Q: What surface does this minibinder cover on its target, a CENP-V/GFA domain-containing protein?

The target: MASPDFKPLTGHCICNTITYTLTARPLITHCCHCTYCQAETGSAFGLNTLIESYNFSITSTAQPLLANRPSPSAPDGSKHLVAYCPNKNCNTDIYSHYEANMTMVFVKAGSLDAESRKRVSPDVHIFASSKVPWMNLSGEAERGVKVYDHFYEHEDVWSTESLERRTKLRTWRAQQKVVGEDV

The 63-residue starting binder: MVTAEEFLHHFVMAYISSDDDSDGDEEVFNELVRVASDYFRKNPNGNAEELRERFQEVIRRFL

Predicted structure:
Amino acid sequence: MASPDFKPLTGHCICNTITYTLTARPLITHCCHCTYCQAETGSAFGLNTLIESYNFSITSTAQPLLANRPSPSAPDGSKHLVAYCPNKNCNTDIYSHYEANMTMVFVKAGSLDAESRKRVSPDVHIFASSKVPWMNLSGEAERGVKVYDHFYEHEDVWSTESLERRTKLRTWRAQQKVVGEDV
Amino acid sequence: MVTAEEFLHHFVMAYISSDDDSDGDEEVFNELVRVASDYFRKNPNGNAEELRERFQEVIRRFL
Repeated sequence: MASPDFKPLTGHCICNTITYTLTARPLITHCCHCTYCQAETGSAFGLNTLIESYNFSITSTAQPLLANRPSPSAPDGSKHLVAYCPNKNCNTDIYSHYEANMTMVFVKAGSLDAESRKRVSPDVHIFASSKVPWMNLSGEAERGVKVYDHFYEHEDVWSTESLERRTKLRTWRAQQKVVGEDV
Repeated sequence: MVTAEEFLHHFVMAYISSDDDSDGDEEVFNELVRVASDYFRKNPNGNAEELRERFQEVIRRFL
């Protein structure tokens, strides 16, 4: 599960009430330029680093609250569960989940601490068709990072290691559902 | 209003989260990405319901 050679990534909400750790290299980091992510972040893009729940831990005694904040454009009944700081003077969004799947964590990379942020960069840019016009992504190709008008095929972007980990996660989650359904 | 782009955003993030481990799911997803790319090329101000219908047609072919 956790890699013993990996220096953990750590982060927190603005007020430090919620702290967390990633104990393995992220599966992938998305820089998403869609209008939903722009609105959600109040910024030019959303930056989310994805990891398995078993490689993500809340390390504070306090736990985040969850709110359902799906795009109004999503199908009826869709879920985008956003975890945020319970301190009413903070409310920093920290991570999210899509649908009922709590086993994939979309960590909001802006909540990583400064040292950890230096170790995270986009693996891919998505929904660049809606990128703000004043942002220039030409240097991303020099870093070997692909830019998509909308979205990608997994084999084109995910590393071999990350693809194997995704398969393991899906198998593990299916086994948890069988066990959970029996109880 | 409901936009095709924001619909697609939610759809692909839900797929990444999906717990179905069949090999056919990846083939379906890749086809949906291709369908969406073609749709946006032809319909830059497209409608979320129309894209959803296109997706359901593709999904039915794999079922």

A: It covers a patch of strands and loops rich in aromatic rings, bordered by a helix bearing arginines. Every structure and binding effect here is a computer model's judgment, not a measurement. Each mutant is made from the template, the best binder so far, and compared with it.

Q: Binder Asp19, in a loop, forms salt bridges with target Arg173 and Lys177. True or false: Asp19Ser would boost affinity.

A: True, predicted affinity rises, and this mutant becomes the template. Serine gives up the bridges and rests against target Leu169, Arg170 and Arg173. A smaller side chain may fit this helix better.

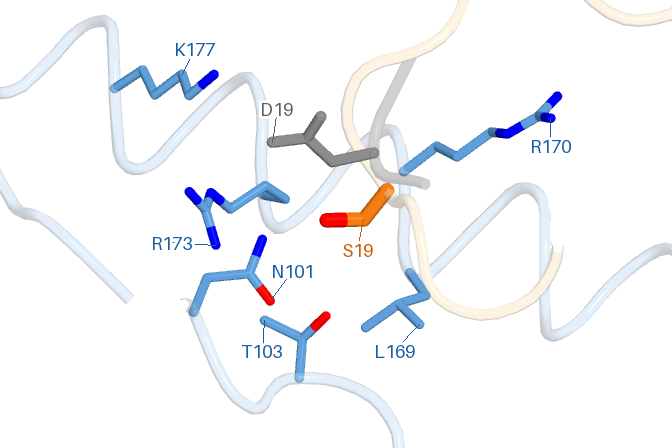
Asp19Ser beside target Leu169, Arg170, Arg173 and Lys177, with the old side chain gray, the new one orange and target residues blue. The close-ups each come from a single predicted structure, whose polar contacts are dashed; the text goes by what most predictions agree on, which may be fewer bonds.

Q: In the binder's first helix, Phe7 leans on target Pro75 and Phe11 only grazes it. How do Phe7Trp and Phe11Val together change affinity?

A: They probably lower it in the model, so the template stays. Both new residues touch Pro75, and the tryptophan also reaches target Ser73. These contacts don't explain the drop, and neither swap can be blamed alone.

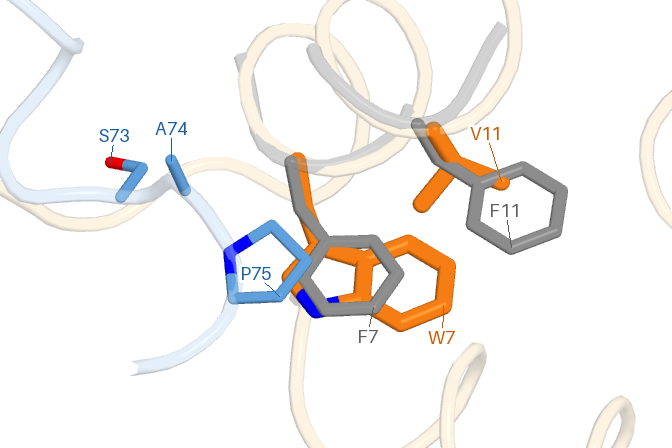
Phe7Trp and Phe11Val beside target Ser73, Ala74 and Pro75.

Q: Binder Glu5, in the first helix, hydrogen-bonds to target Thr35 and Ser130 and touches Cys34 and Phe127. Binder Ala48, in the third, brushes target Ser73. Would I regret ordering Glu5Arg with Ala48Gly?

A: Probably; predicted binding gets far worse. Arginine bonds to target Ser129 and His150 instead, and glycine has no lasting contact. Losing glutamate's bonding network is a plausible cause, though glycine could also loosen its helix.

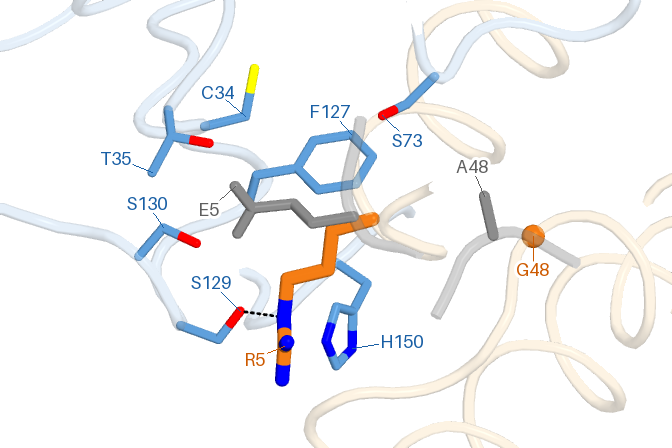
Glu5Arg and Ala48Gly with target Thr35, Ser73, Ser129, Ser130 and His150.

Q: Binder Ile16, late in the first helix, lies against target Phe151, His154 and Trp158, its backbone bonded to Arg166. True or false: Ile16Thr would boost affinity.

A: True, computed affinity goes up, and the swap joins the template. Threonine loses Phe151, keeps the rest and adds a hydrogen bond to His154. Its hydroxyl likely suits this partly polar spot.

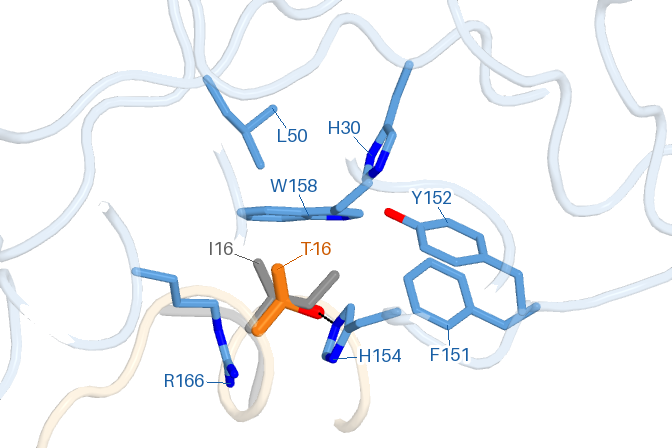
Ile16Thr among target Phe151, His154, Trp158 and Arg166.

Q: One turn earlier, binder Val12 touches target Phe127 and Phe151. How does Val12Leu change affinity?

A: It is predicted to lower it. Leucine keeps only Phe151, and binder Glu5 loses its hold on target Cys34 and the Thr35 backbone. Leucine's shape may fail to span both rings and nudge the helix aside.

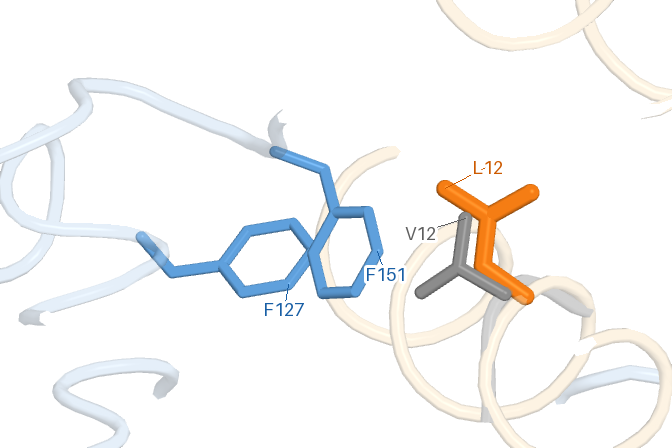
Val12Leu beside target Phe127 and Phe151.

Q: Binder Asn30, in the second helix, touches target Glu153 and hydrogen-bonds to Glu155, while binder Ala48 skims target Ser73. Would I regret Asn30His with Ala48Lys?

A: Probably; modelled binding is much weaker. Histidine keeps Glu153 but loses the Glu155 bond. Lysine gains a salt bridge to target Asp76 and bonds to the backbone of Pro72 and Ala74, while binder Glu26 loses its bond to target His154. The second helix's losses may outweigh the gains, but the swaps' effects can't be separated.

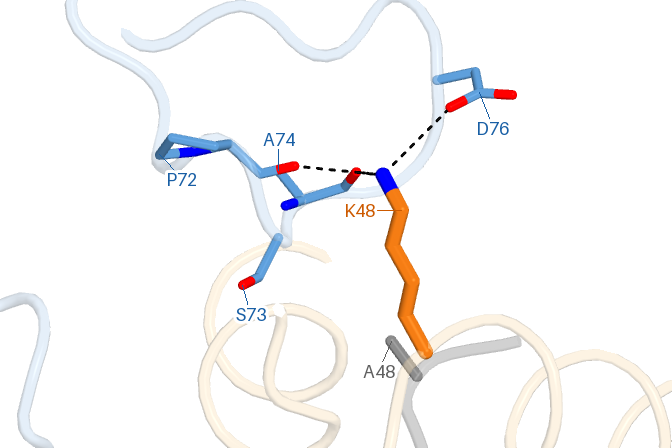
Ala48Lys beside target Pro72, Ser73, Ala74 and Asp76.

Q: Binder Val12 still spans its two rings, and binder loop residue Asp21 forms a salt bridge with target Arg170. True or false: Val12Trp with Asp21Trp would boost affinity.

A: False; expected affinity stays about level, and neither is kept. Binder Trp12 touches both target Phe127 and Phe151, so bulk seems tolerable there. Binder Trp21 lies along target Arg166 and Arg170 and bonds to the latter through its backbone, perhaps offsetting the lost bridge.

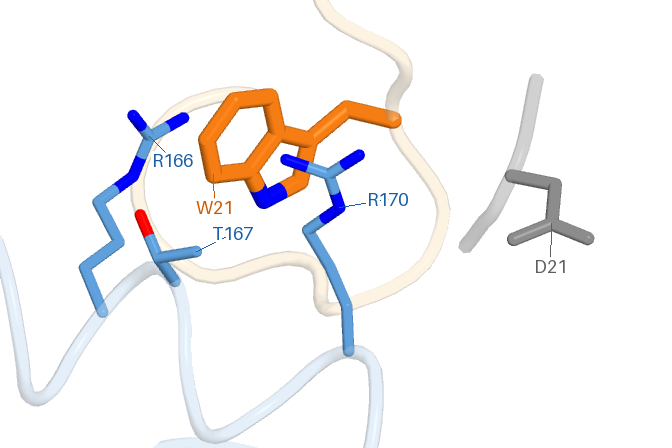
Asp21Trp beside target Arg166, Thr167 and Arg170.

Q: Binder Ser17 ends the first helix, tucked against target strand residues Met104 and Phe106. What does Ser17Met do to affinity?

A: It lowers predicted affinity. Methionine leaves those residues for target Arg166 and Arg170, and binder Glu6 loses target Thr35 and Tyr36. The longer side chain probably lacks room and shifts the binder.

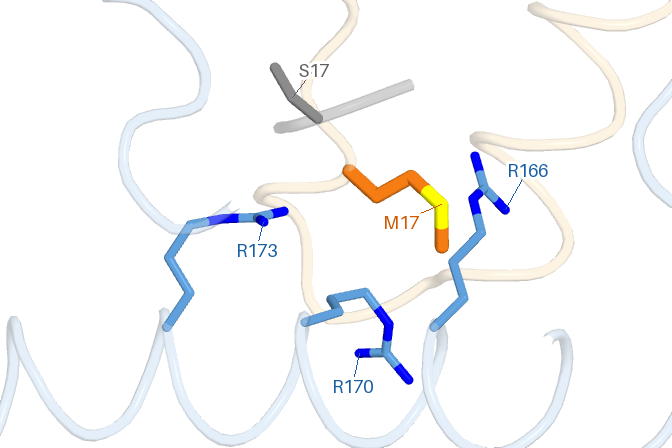
Ser17Met near target Arg166, Arg170 and Arg173, with the old binder laid onto the new pose.

Q: Binder Tyr15, in the first helix, bonds through its backbone to target Arg166. Binder Phe40, in the second, meets target His150. Would I regret ordering Tyr15Phe with Phe40Leu?

A: No, computed binding improves, and both enter the template. Phenylalanine keeps the backbone bond and settles against target His154. Leucine retains His150, which binder Ser37 now touches too. A snugger fit around these histidines may be the reason, though neither swap earns the credit alone.

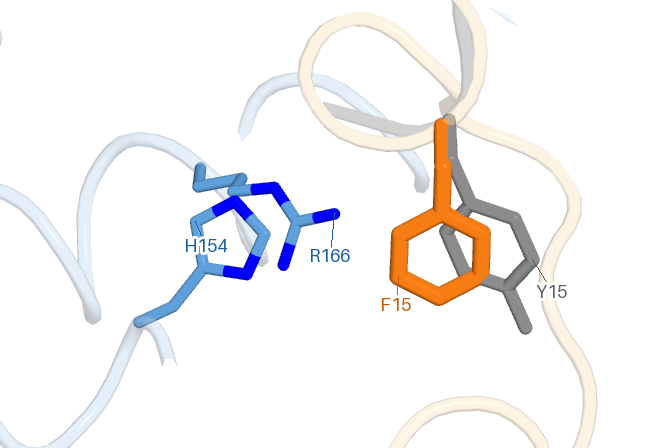
Tyr15Phe beside target His154 and Arg166.

Q: Binder Leu8, in the first helix, rests on target Phe127. True or false: Leu8Phe would raise affinity.

A: False; modelled affinity holds roughly steady, so leucine stays. The ring keeps Phe127 and reaches target His150, but that extra contact apparently adds little.

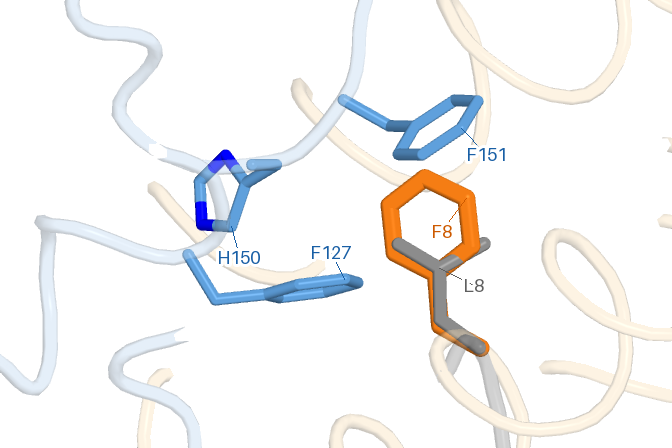
Leu8Phe beside target Phe127, His150 and Phe151.

Q: Val2, in the binder's opening loop, touches target Pro72 and Ser73. How does Val2Thr change affinity?

A: The prediction leaves it about unchanged. The similarly shaped threonine keeps only Pro72, suggesting that this position's Ser73 contact matters little.

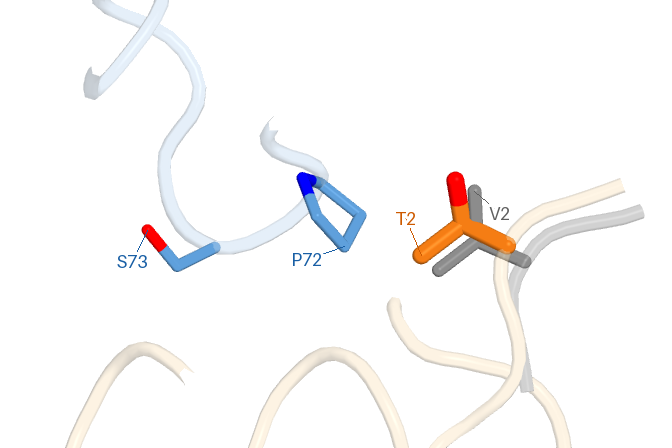
Val2Thr beside target Pro72 and Ser73.

Q: Binder Ser17 still meets target Met104 and Phe106, and its backbone now bonds to Asn101. Is Ser17Gly an order I'd regret?

A: Not really; predicted binding is much the same, and serine stays. Glycine loses that bond and only skims the surface, while binder Ser19 gains a bond to target Thr103. Given the methionine result, smallness seems to matter more here than particular contacts.

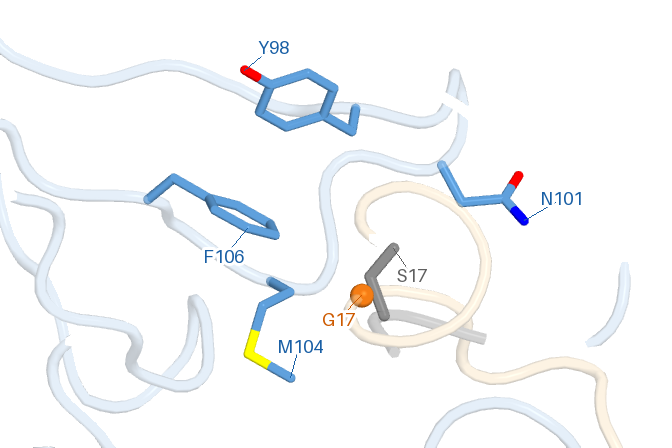
Ser17Gly near target Tyr98, Asn101, Met104 and Phe106.

Q: Back to binder Val2, against target Pro72 and Ser73. True or false: Val2Tyr would boost affinity.

A: False; computed affinity stays about level, so valine remains. Like threonine, tyrosine touches only Pro72. This edge position appears tolerant of both size and polarity.

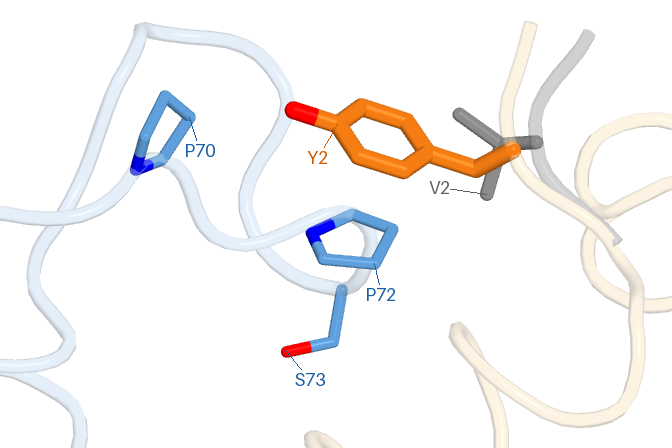
Val2Tyr beside target Pro70, Pro72 and Ser73.

Q: Binder Glu5 bonds to target Ser130 and to both the side chain and backbone of Thr35. How does Glu5His change affinity?

A: It is expected to lower it. Histidine keeps target Cys34, Phe127 and Ser130 but loses the Thr35 bonds. Arginine loses them too, which suggests that glutamate's carboxylate is valuable as a hydrogen-bond acceptor there.

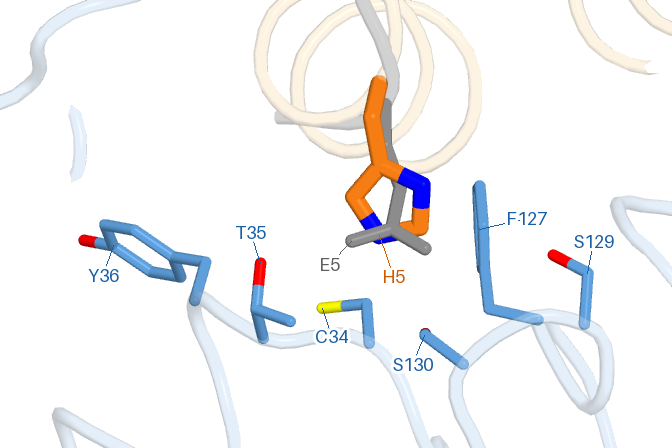
Glu5His among target Cys34, Thr35, Phe127 and Ser130.

Q: Its binder neighbor Glu6 lies against target Tyr36 and Pro72. Would I regret Glu6Leu?

A: Not really; modelled binding hardly moves, and the template stands. Leucine touches the same residues, so the charge seems dispensable.

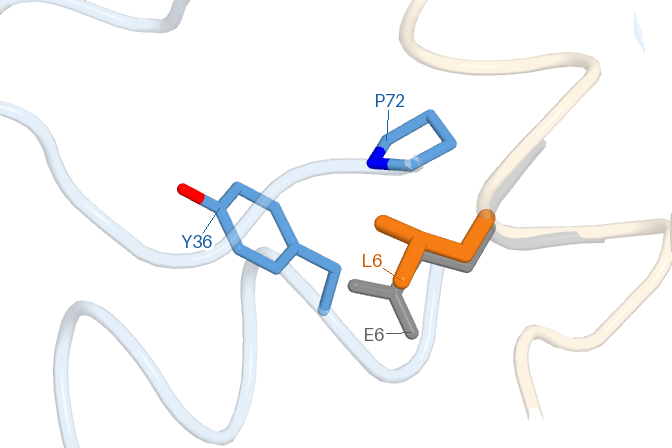
Glu6Leu beside target Tyr36 and Pro72.

Q: Which design comes out best?

A: The one carrying Asp19Ser, Ile16Thr, Tyr15Phe and Phe40Leu. Its interface is confidently modelled, and its predicted binding is far better than the starting binder's.

Its sequence: MVTAEEFLHHFVMAFTSSSDDSDGDEEVFNELVRVASDYLRKNPNGNAEELRERFQEVIRRFL

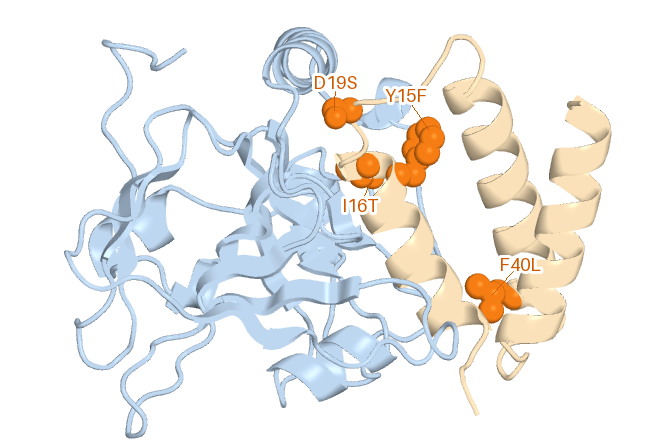
The final complex, with the target pale blue, the binder pale orange and side chains that differ from the start as orange spheres.

Q: What does this target want from a binder?

A: The predictions favor a first helix that carries most of the interface. Binder Glu5 accepts hydrogen bonds from target Thr35 and Ser130, while binder Leu8, His9, Val12 and Met13 cover the aromatic patch, with a hydrophobic position 12 reaching both target Phe127 and Phe151. They also favor threonine at binder position 16 to bond with target His154, a small residue at 17, and serine over aspartate at 19. Binder Phe15 and Leu40, supported only as a pair, offer nonpolar surfaces to the target's histidines, and binder Glu26 ties the second helix to target His154 and Arg166.

Binder positions 2, 6 and 8 accept the swaps tried without predicted gain. The predictions argue against arginine or histidine at 5, leucine at 12 and a long side chain at 17, as well as the pairs Phe7Trp with Phe11Val and Asn30His with Ala48Lys.